Student: The target is profilin: MAGWNAYIDNLMADGTCQDAAIVGYKDSPSVWAAVPGKSFANITAAEVGVLVGKDRSSFFVNGLTLGGQKCSVIRDSLLVDGEYTMDLRTKSTGGAPTYNITVTMTAKTLVLLMGKEGIHGGMINKKCYEMATHLRRSQY

The starting minibinder is: LEELLKIMSPEEFFKVVAILMNSKKYKKKYKKFLKKYSKIIEIAYELFVQNDGDFEKAFEQWVKQFPEKDKIKAMKQLKKIKKEIEKALQ

In silico complex, binder last:
């Protein structure tokens, strides 16, 4: 999956984001590319299953994890045709900063993006959505 | 404000609001509640999204809206809904 690292570099290029990943969600889910040493590199098949699963309600109450990073779900349109986005916020422990996350879905992948401290969720959503649109136009 | 916090924390409140606004299943189940309190709940969710999921900031803004009595009534019914949803998800 070495070619997929170029897409991670693109997502990270403007300095607004701290983590990014492209994840295959079909059959045997796996991380195709991610920022090394950050949470998204550790996304598991079980975590992918929660994101793409039919149960679209439990994670609003229970939250979910991404590479072990606990998150609350703000809005879910991940499986909605024409939208394909999900917005989340990391959960804080001990007063640490929290960060916005967007997950987008393409025909073959999930694109995940986490903003730096102070970066608004709308900006992260737009960046993630635009990458997903690019991948869909490339049949991915 | 203190009266509202006795009912639910900001986190508990917005979690239930979010599931009601995002889930077709629970929107249908609680249709009468949502019709009765539509503006109170819709504005709560709009503020939650506008504040990027920050429970405390969204709650601070929401408490300035609507008469206190109406918010108390909505939150008390929402607390019952929260317990029902939590049991269903066990």
């Amino acid at each position: 999956m070495a070619g997929w690292n170029a897409y991670i570099d693109n997502l990270m290029a403007d300095g607004t984001c701290q983590d990014a990943a492209i994840v295959g969600y079909k059959d045997s889910p796996s991380v195709w590319a991610a920022v090394p040493g950050k949470s998204f590199a550790n996304i598991t098949a079980a975590e992918v299953g929660v994101l793409v699963g039919k149960d679209r309600s439990s994670f609003f109450v229970n939250g979910l994890t991404l590479g072990g990073q606990k998150c609350s779900v703000i809005r879910d349109s991940l499986l909605v045709d024409g939208e394909y986005t999900m917005d989340l916020r990391t959960k804080s422990t001990g007063g640490a900063p929290t960060y916005n996350i967007t997950v987008t879905m393409t025909a073959k992948t999930l694109v995940l993006l986490m903003g730096k401290e102070g970066i608004h969720g709308g900006m992260i959503n737009k960046k993630c959505y635009e990458m997903a649109t690019h991948l869909r136009r490339s049949q991915y | 404000l203190e009266e509202l916090l006795k009912i639910m924390s900001p986190e508990e409140f917005f979690k239930v609001v979010a599931i009601l606004m995002n889930s077709k299943k629970y929107k249908k189940k609680y249709k009468k509640f949502l019709k009765k309190y539509s503006k109170i709940i819709e504005i709560a969710y709009e503020l939650f999204v506008q504040n990027d999921g920050d429970f405390e900031k969204a709650f601070e803004q929401w408490v300035k809206q609507f008469p206190e009595k109406d918010k108390i009534k909505a939150m008390k019914q929402l607390k019952k809904i929260k317990k029902e949803i939590e049991k269903a998800l066990q």

Every structure, gain, loss and tie discussed here is a computational estimate, not a measurement.

Does the binder attach better after Lys82Tyr?

Tutor: Yes, it is predicted to attach better. Lys82, in the binder's fifth helix, has no stable contact with profilin, whereas tyrosine rests against target Val61, probably shielding that nonpolar side chain from water. The backbone of binder Asp52 also gains a hydrogen bond to target Asn100. This variant becomes the current lead, and each variant is built on the current lead until a better one replaces it.

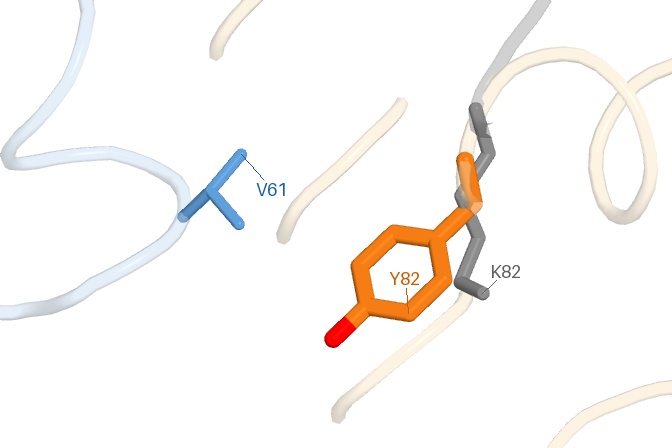
Lys82Tyr beside target Val61, with the old side chain gray, the new one orange and target residues blue. Dashes in these pictures mark polar contacts in a single prediction; the description keeps to bonds found in a majority of the models.

Student: Is the binder worse after Gly53Tyr?

Tutor: Yes, it is predicted to bind far worse. This binder loop glycine only grazes target Ile74 and Arg89, and with tyrosine the complex cannot be modelled reliably. The loop may need glycine's flexibility or small size.

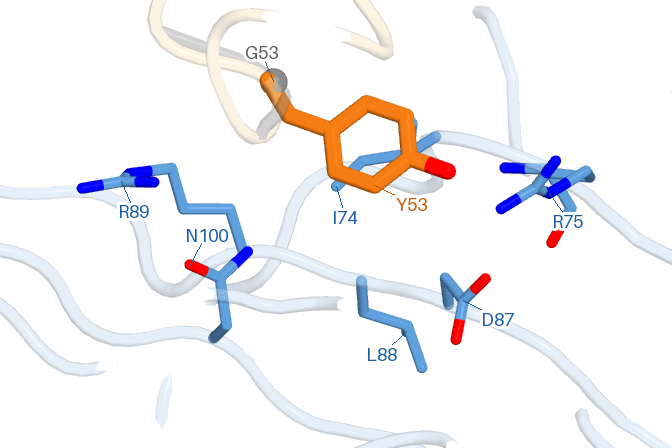
Gly53Tyr overlaid on the earlier pose, near target Ile74, Arg89 and Asn100.

Student: Is Asp52Asn/Leu89Tyr an improvement on the current lead?

Tutor: No, a large predicted step backward. In the binder's loop, Asn52 keeps aspartate's contacts and adds target His120. In its fifth helix, Tyr89 keeps target Ser58 and Val61 and adds Ser57, while binder Lys15 stops packing against Val61. Removing a charge or adding a hydroxyl could be costly, but neither change can be blamed alone.

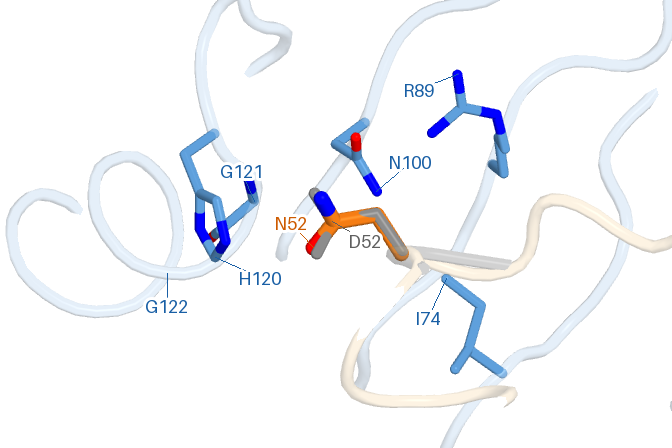
Asp52Asn with target Arg89, Asn100, His120 and Gly121.

Student: Does it attach better after Tyr45Leu?

Tutor: No, it is expected to attach much less well. Tyr45, in the binder's third helix, hydrogen-bonds to the backbone of target Ile74. Leucine's side chain cannot do so and loses touch with profilin. Binder Asn22 also loses its bond to the backbone of target Asp76, so two links to that strand disappear.

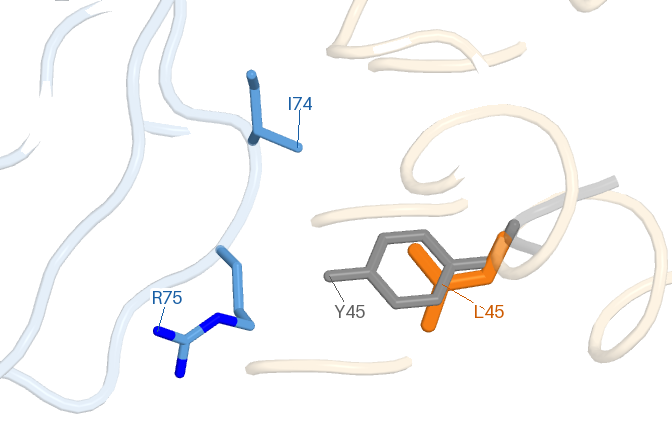
Tyr45Leu beside target Ile74 and Arg75.

Student: Does Tyr26Ser make it a worse binder?

Tutor: Yes, far worse in the prediction. This third-helix ring lies against target Ser57, and serine seems too short to replace it. Binder Ile19 and Ser23 also lose Ser57, and binder Glu11 loses its salt bridge with target Lys91. A new hydrogen bond from binder Asp52 to target Asn100 apparently cannot compensate.

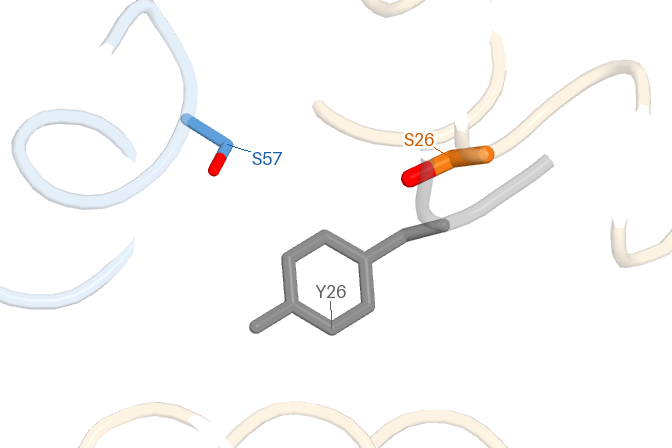
Tyr26Ser beside target Ser57.

Student: Is Tyr45Arg an improvement?

Tutor: No, a large computed setback. Arginine preserves the bond to the backbone of target Ile74, yet binder Ile19, Asn22 and Ser23 lose contacts with target Phe60, Asp76 and Ser57, respectively. Tyrosine's ring may therefore help seat the neighbouring helix.

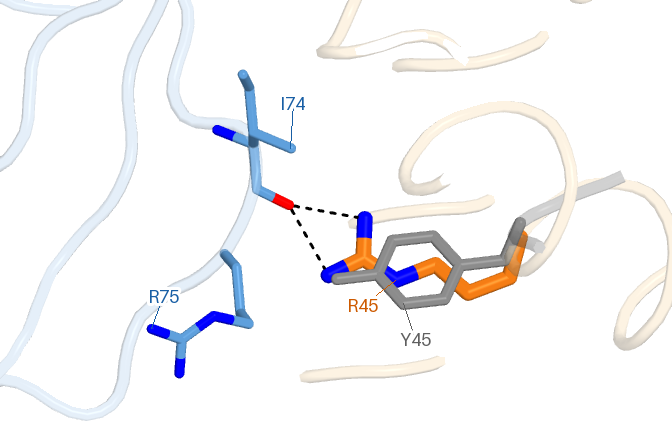
Tyr45Arg beside target Ile74 and Arg75.

Student: Does the binder hold on better with Leu89Pro?

Tutor: No, its predicted hold is much weaker. Leucine's packing against target Ser58 and Val61 vanishes, and binder Asp52 trades its backbone bond to target Asn100 for a side-chain one. Proline has little reach and may also distort the end of the helix.

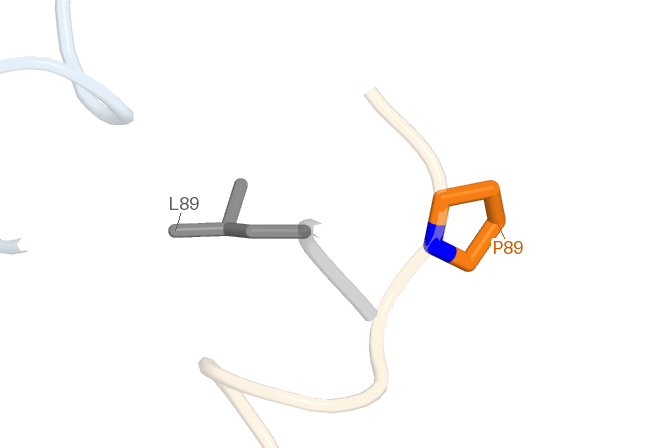
Leu89Pro, with the old binder overlaid on the new pose and no target residue near enough to draw.

Student: Is Ala18Leu/Tyr82Ile worse than the current lead?

Tutor: Yes, it is modelled to bind far worse. Binder Leu18 still meets target Phe60, and binder Ile82 still meets target Val61. However, binder Ile19, Asn22 and Ser23 lose the same contacts as with Tyr45Arg. The bulkier leucine might wedge the second helix away, though losing the ring at 82 could also matter.

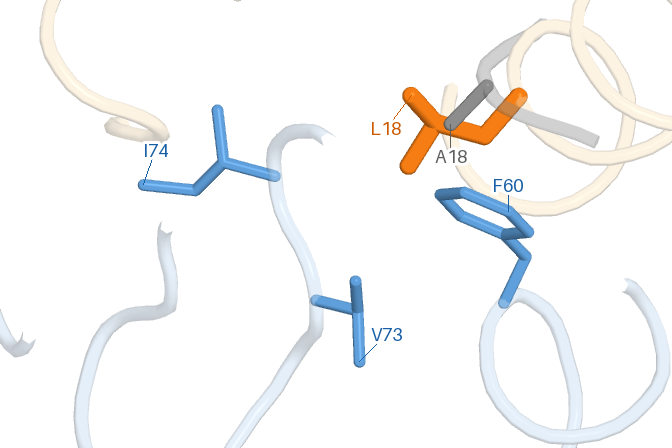
Ala18Leu with target Phe60, Val73 and Ile74.

Student: Does Asp52Glu improve on the current lead?

Tutor: No, it is a large predicted step backward. Binder Asp52 bonds through its backbone to target Arg89 and Asn100, and through its side chain to the backbone of target Gly121. Glutamate keeps all this, adding a salt bridge with Arg89, plus packing and a hydrogen bond with target His120. These contacts do not explain the loss; perhaps the extra length strains the loop.

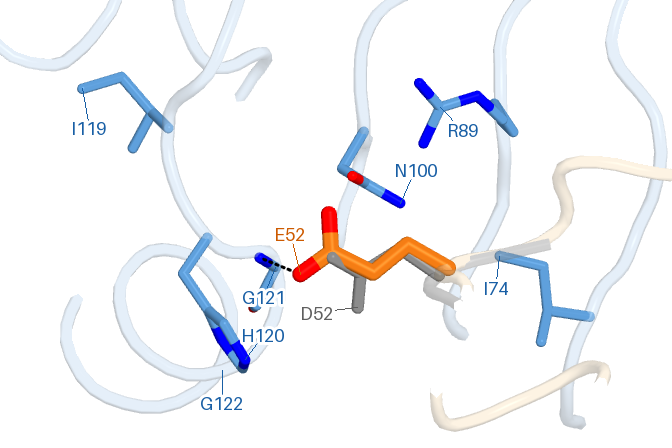
Asp52Glu with target Arg89, Asn100, His120 and Gly121.

Student: Does it attach better after Leu89Phe?

Tutor: Yes, it is predicted to attach better. Phenylalanine keeps target Ser58 and Val61 and also reaches Ser57, plausibly covering more of this patch. Tyrosine reaches the same residues, but its pairing with Asp52Asn leaves its own effect unknown. The current lead now carries Lys82Tyr/Leu89Phe.

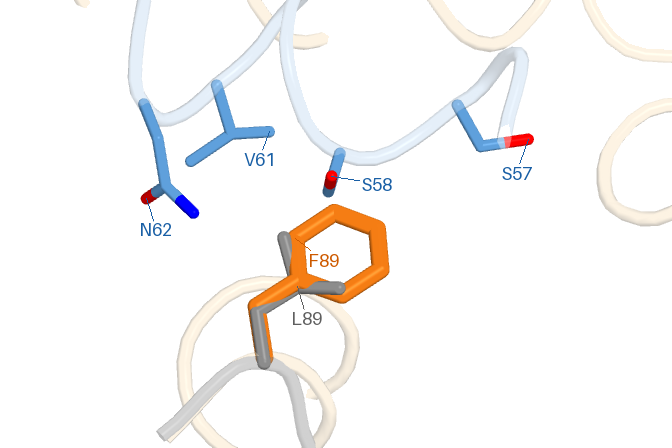
Leu89Phe with target Ser57, Ser58, Val61 and Asn62.

Student: Is the binder worse after Glu86Lys?

Tutor: Yes, its computed binding is worse. Glu86, in the binder's fifth helix, makes no lasting contact, and lysine merely brushes target Val61. Reversing the charge may be unfavorable in a helix already rich in lysines.

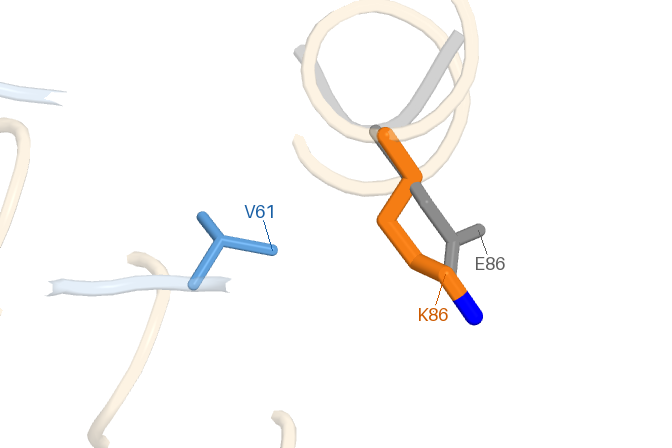
Glu86Lys beside target Val61.

Student: Is Lys69Glu an improvement?

Tutor: No, a large predicted setback. Neither side chain at this fifth-helix position engages profilin consistently, so the contacts offer no explanation.

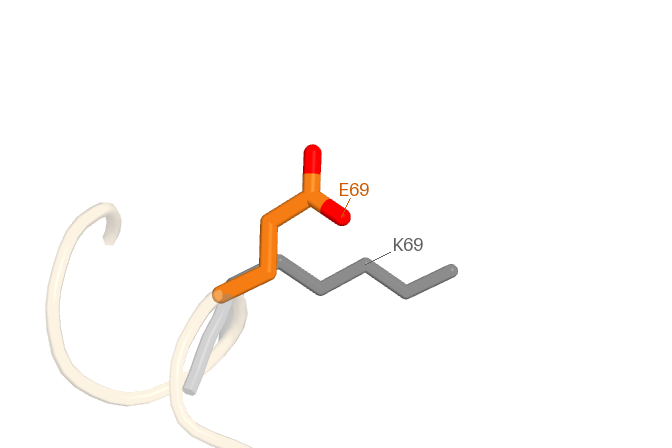
Lys69Glu, with no target residue near enough to draw.

Student: Does Tyr45Trp help it attach?

Tutor: No, it is expected to attach much less well. Tryptophan leans on target Arg75 but gives up the bond to the backbone of target Ile74. Binder Asp52 also loses its backbone bond to target Asn100 and its packing with His120. Taken with leucine and arginine, this suggests the site needs both tyrosine's shape and its hydroxyl.

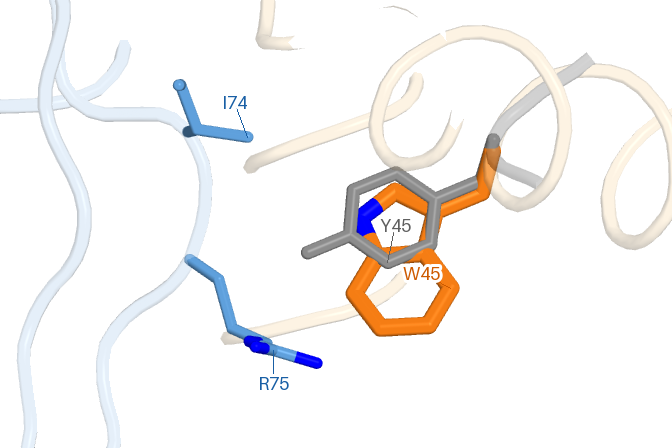
Tyr45Trp beside target Ile74 and Arg75.

Student: Does Phe48Tyr make it a worse binder?

Tutor: Yes, far worse by prediction. Either ring reaches from the binder's third helix to target Ile74, so the contacts leave this unexplained. Burying a hydroxyl without a partner is one possible cost.

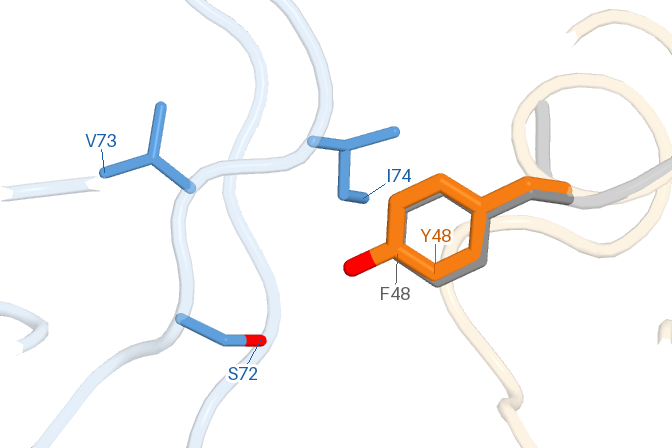
Phe48Tyr with target Ser72, Val73 and Ile74.

Student: Is Ile19Thr an advance on the current lead?

Tutor: No, a predicted step backward. Ile19, in the binder's second helix, sits against target Ser57 and Phe60. Threonine only skims those two and Val61, probably being too small and polar to fill the space.

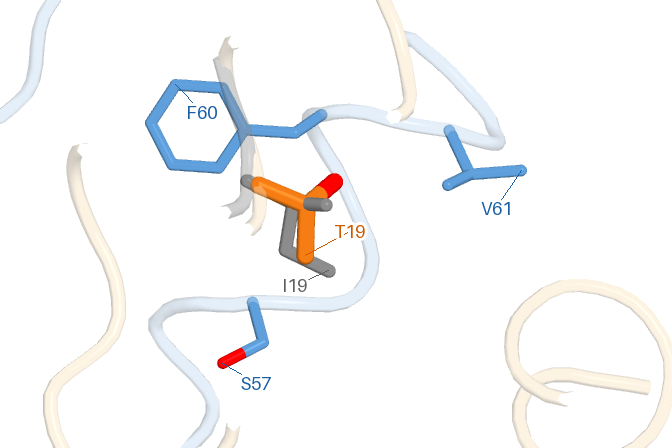
Ile19Thr with target Ser57, Phe60 and Val61.

Student: Does it attach better after Ile85Val?

Tutor: No, it is modelled to attach about as before. Both side chains make only glancing contact from the fifth helix to target Val61, so trimming one carbon seems to matter little. The current lead keeps isoleucine.

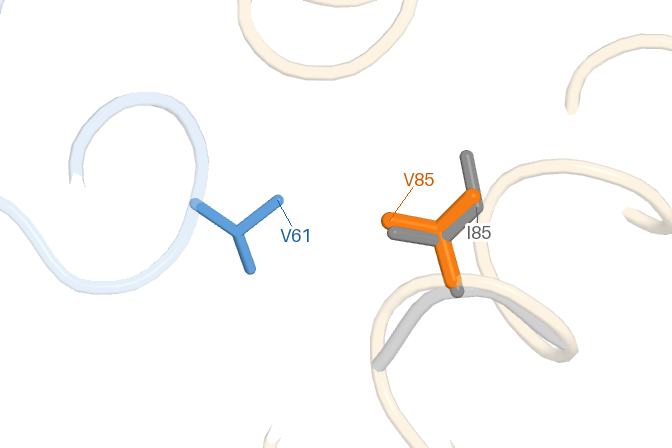
Ile85Val beside target Val61.

Student: Is the binder worse after Asp52Arg?

Tutor: Yes, it is predicted to bind far worse. The backbone bonds to target Arg89 and Asn100 survive, but arginine loses target His120 and touches Gly121 without hydrogen-bonding to it. It also brings a positive charge near target Arg89. Since glutamate fares badly too, length probably matters as well as charge.

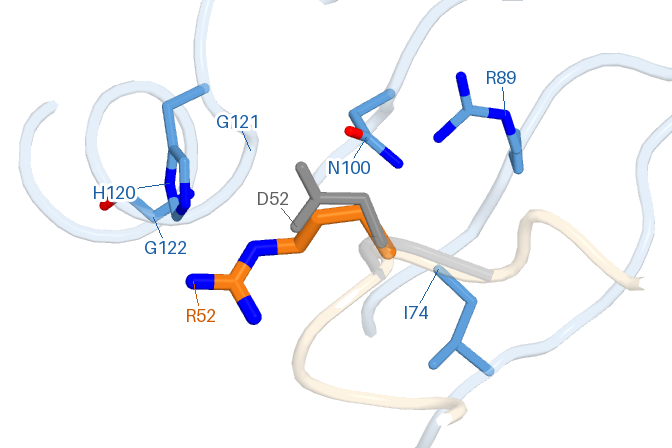
Asp52Arg with target Arg89, Asn100, His120 and Gly121.

Student: Is Lys15Asn/Ile19Leu an improvement?

Tutor: Yes, a predicted improvement. In the binder's second helix, Asn15 gives up lysine's hydrogen bond to the backbone of target Val61 but still packs there, and it removes a positive charge close to target Lys91. Binder Leu19 keeps target Ser57 and Phe60, while binder Phe55 gains contact with target Ser72. Less repulsion or a better leucine fit could be responsible, and the two cannot be separated. Both changes join the current lead.

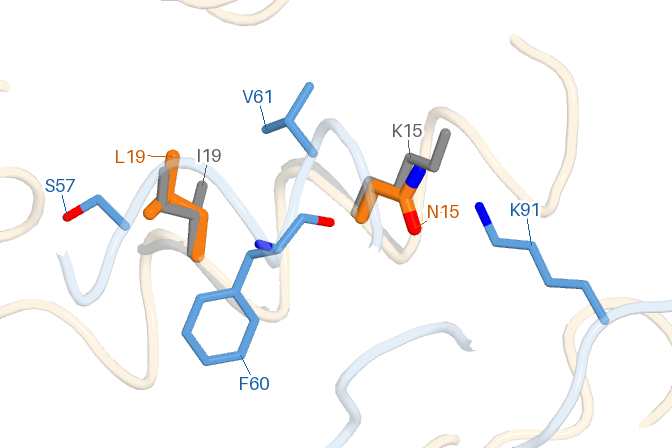
Lys15Asn/Ile19Leu with target Ser57, Phe60, Val61 and Lys91.

Student: Does it attach better after Glu86Lys/Gln90Asn?

Tutor: No, predicted binding is about as before. Binder Lys86 now lies against target Val61 and hydrogen-bonds to Asn62, while the binder's terminal residue 90 has no regular partner either way. Both the background and the accompanying change differ from Glu86Lys alone, so the milder outcome has no clear cause. Neither change is kept.

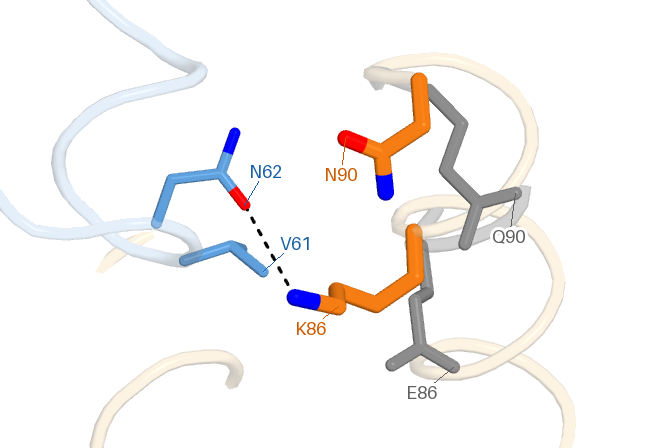
Glu86Lys/Gln90Asn with target Val61 and Asn62.

Student: Which design is best overall?

Tutor: The one carrying Lys15Asn/Ile19Leu/Lys82Tyr/Leu89Phe. It is predicted to bind far better than the starting design, with a confidently modelled interface.

Its sequence is: LEELLKIMSPEEFFNVVALLMNSKKYKKKYKKFLKKYSKIIEIAYELFVQNDGDFEKAFEQWVKQFPEKDKIKAMKQLKKIYKEIEKAFQ

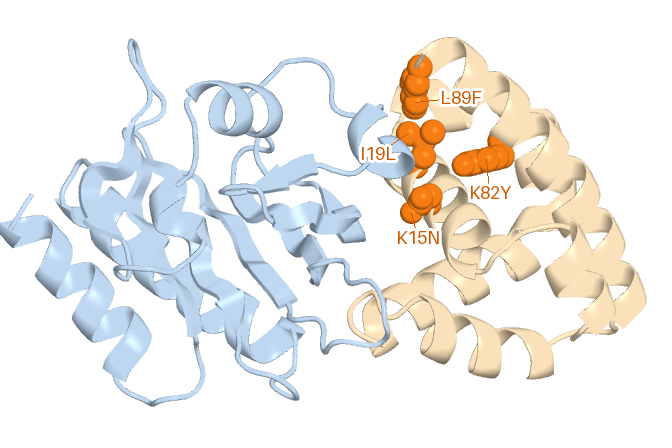
The whole final complex, with profilin pale blue, the binder pale orange and side chains that differ from the start as orange spheres.

Student: What does profilin want from a binder?

Tutor: The predictions favor nonpolar and aromatic cover over target Ser57, Ser58, Phe60 and Val61, supplied by binder Ala18, Leu19, Tyr26 and Phe89. Tyrosine is also favored over lysine at binder position 82, although it is not among the final design's steady contacts. Near target Lys91, binder Glu11 forms a salt bridge, and a neutral residue at 15 may help.

Along profilin's strands, they favor hydrogen bonds from binder Tyr45 and Asn22 to the backbone of target Ile74 and Asp76, with binder Phe48 and Phe55 against target Ile74 and Ser72. The binder's loop does best with a short, acidic Asp52 followed by Gly53.

They argue against shrinking binder residues 19 or 26, putting proline at 89, adding a hydroxyl at 48, replacing Tyr45, enlarging 52 or 53, or reversing the charge at 69. Extra contacts alone do not guarantee better predicted binding.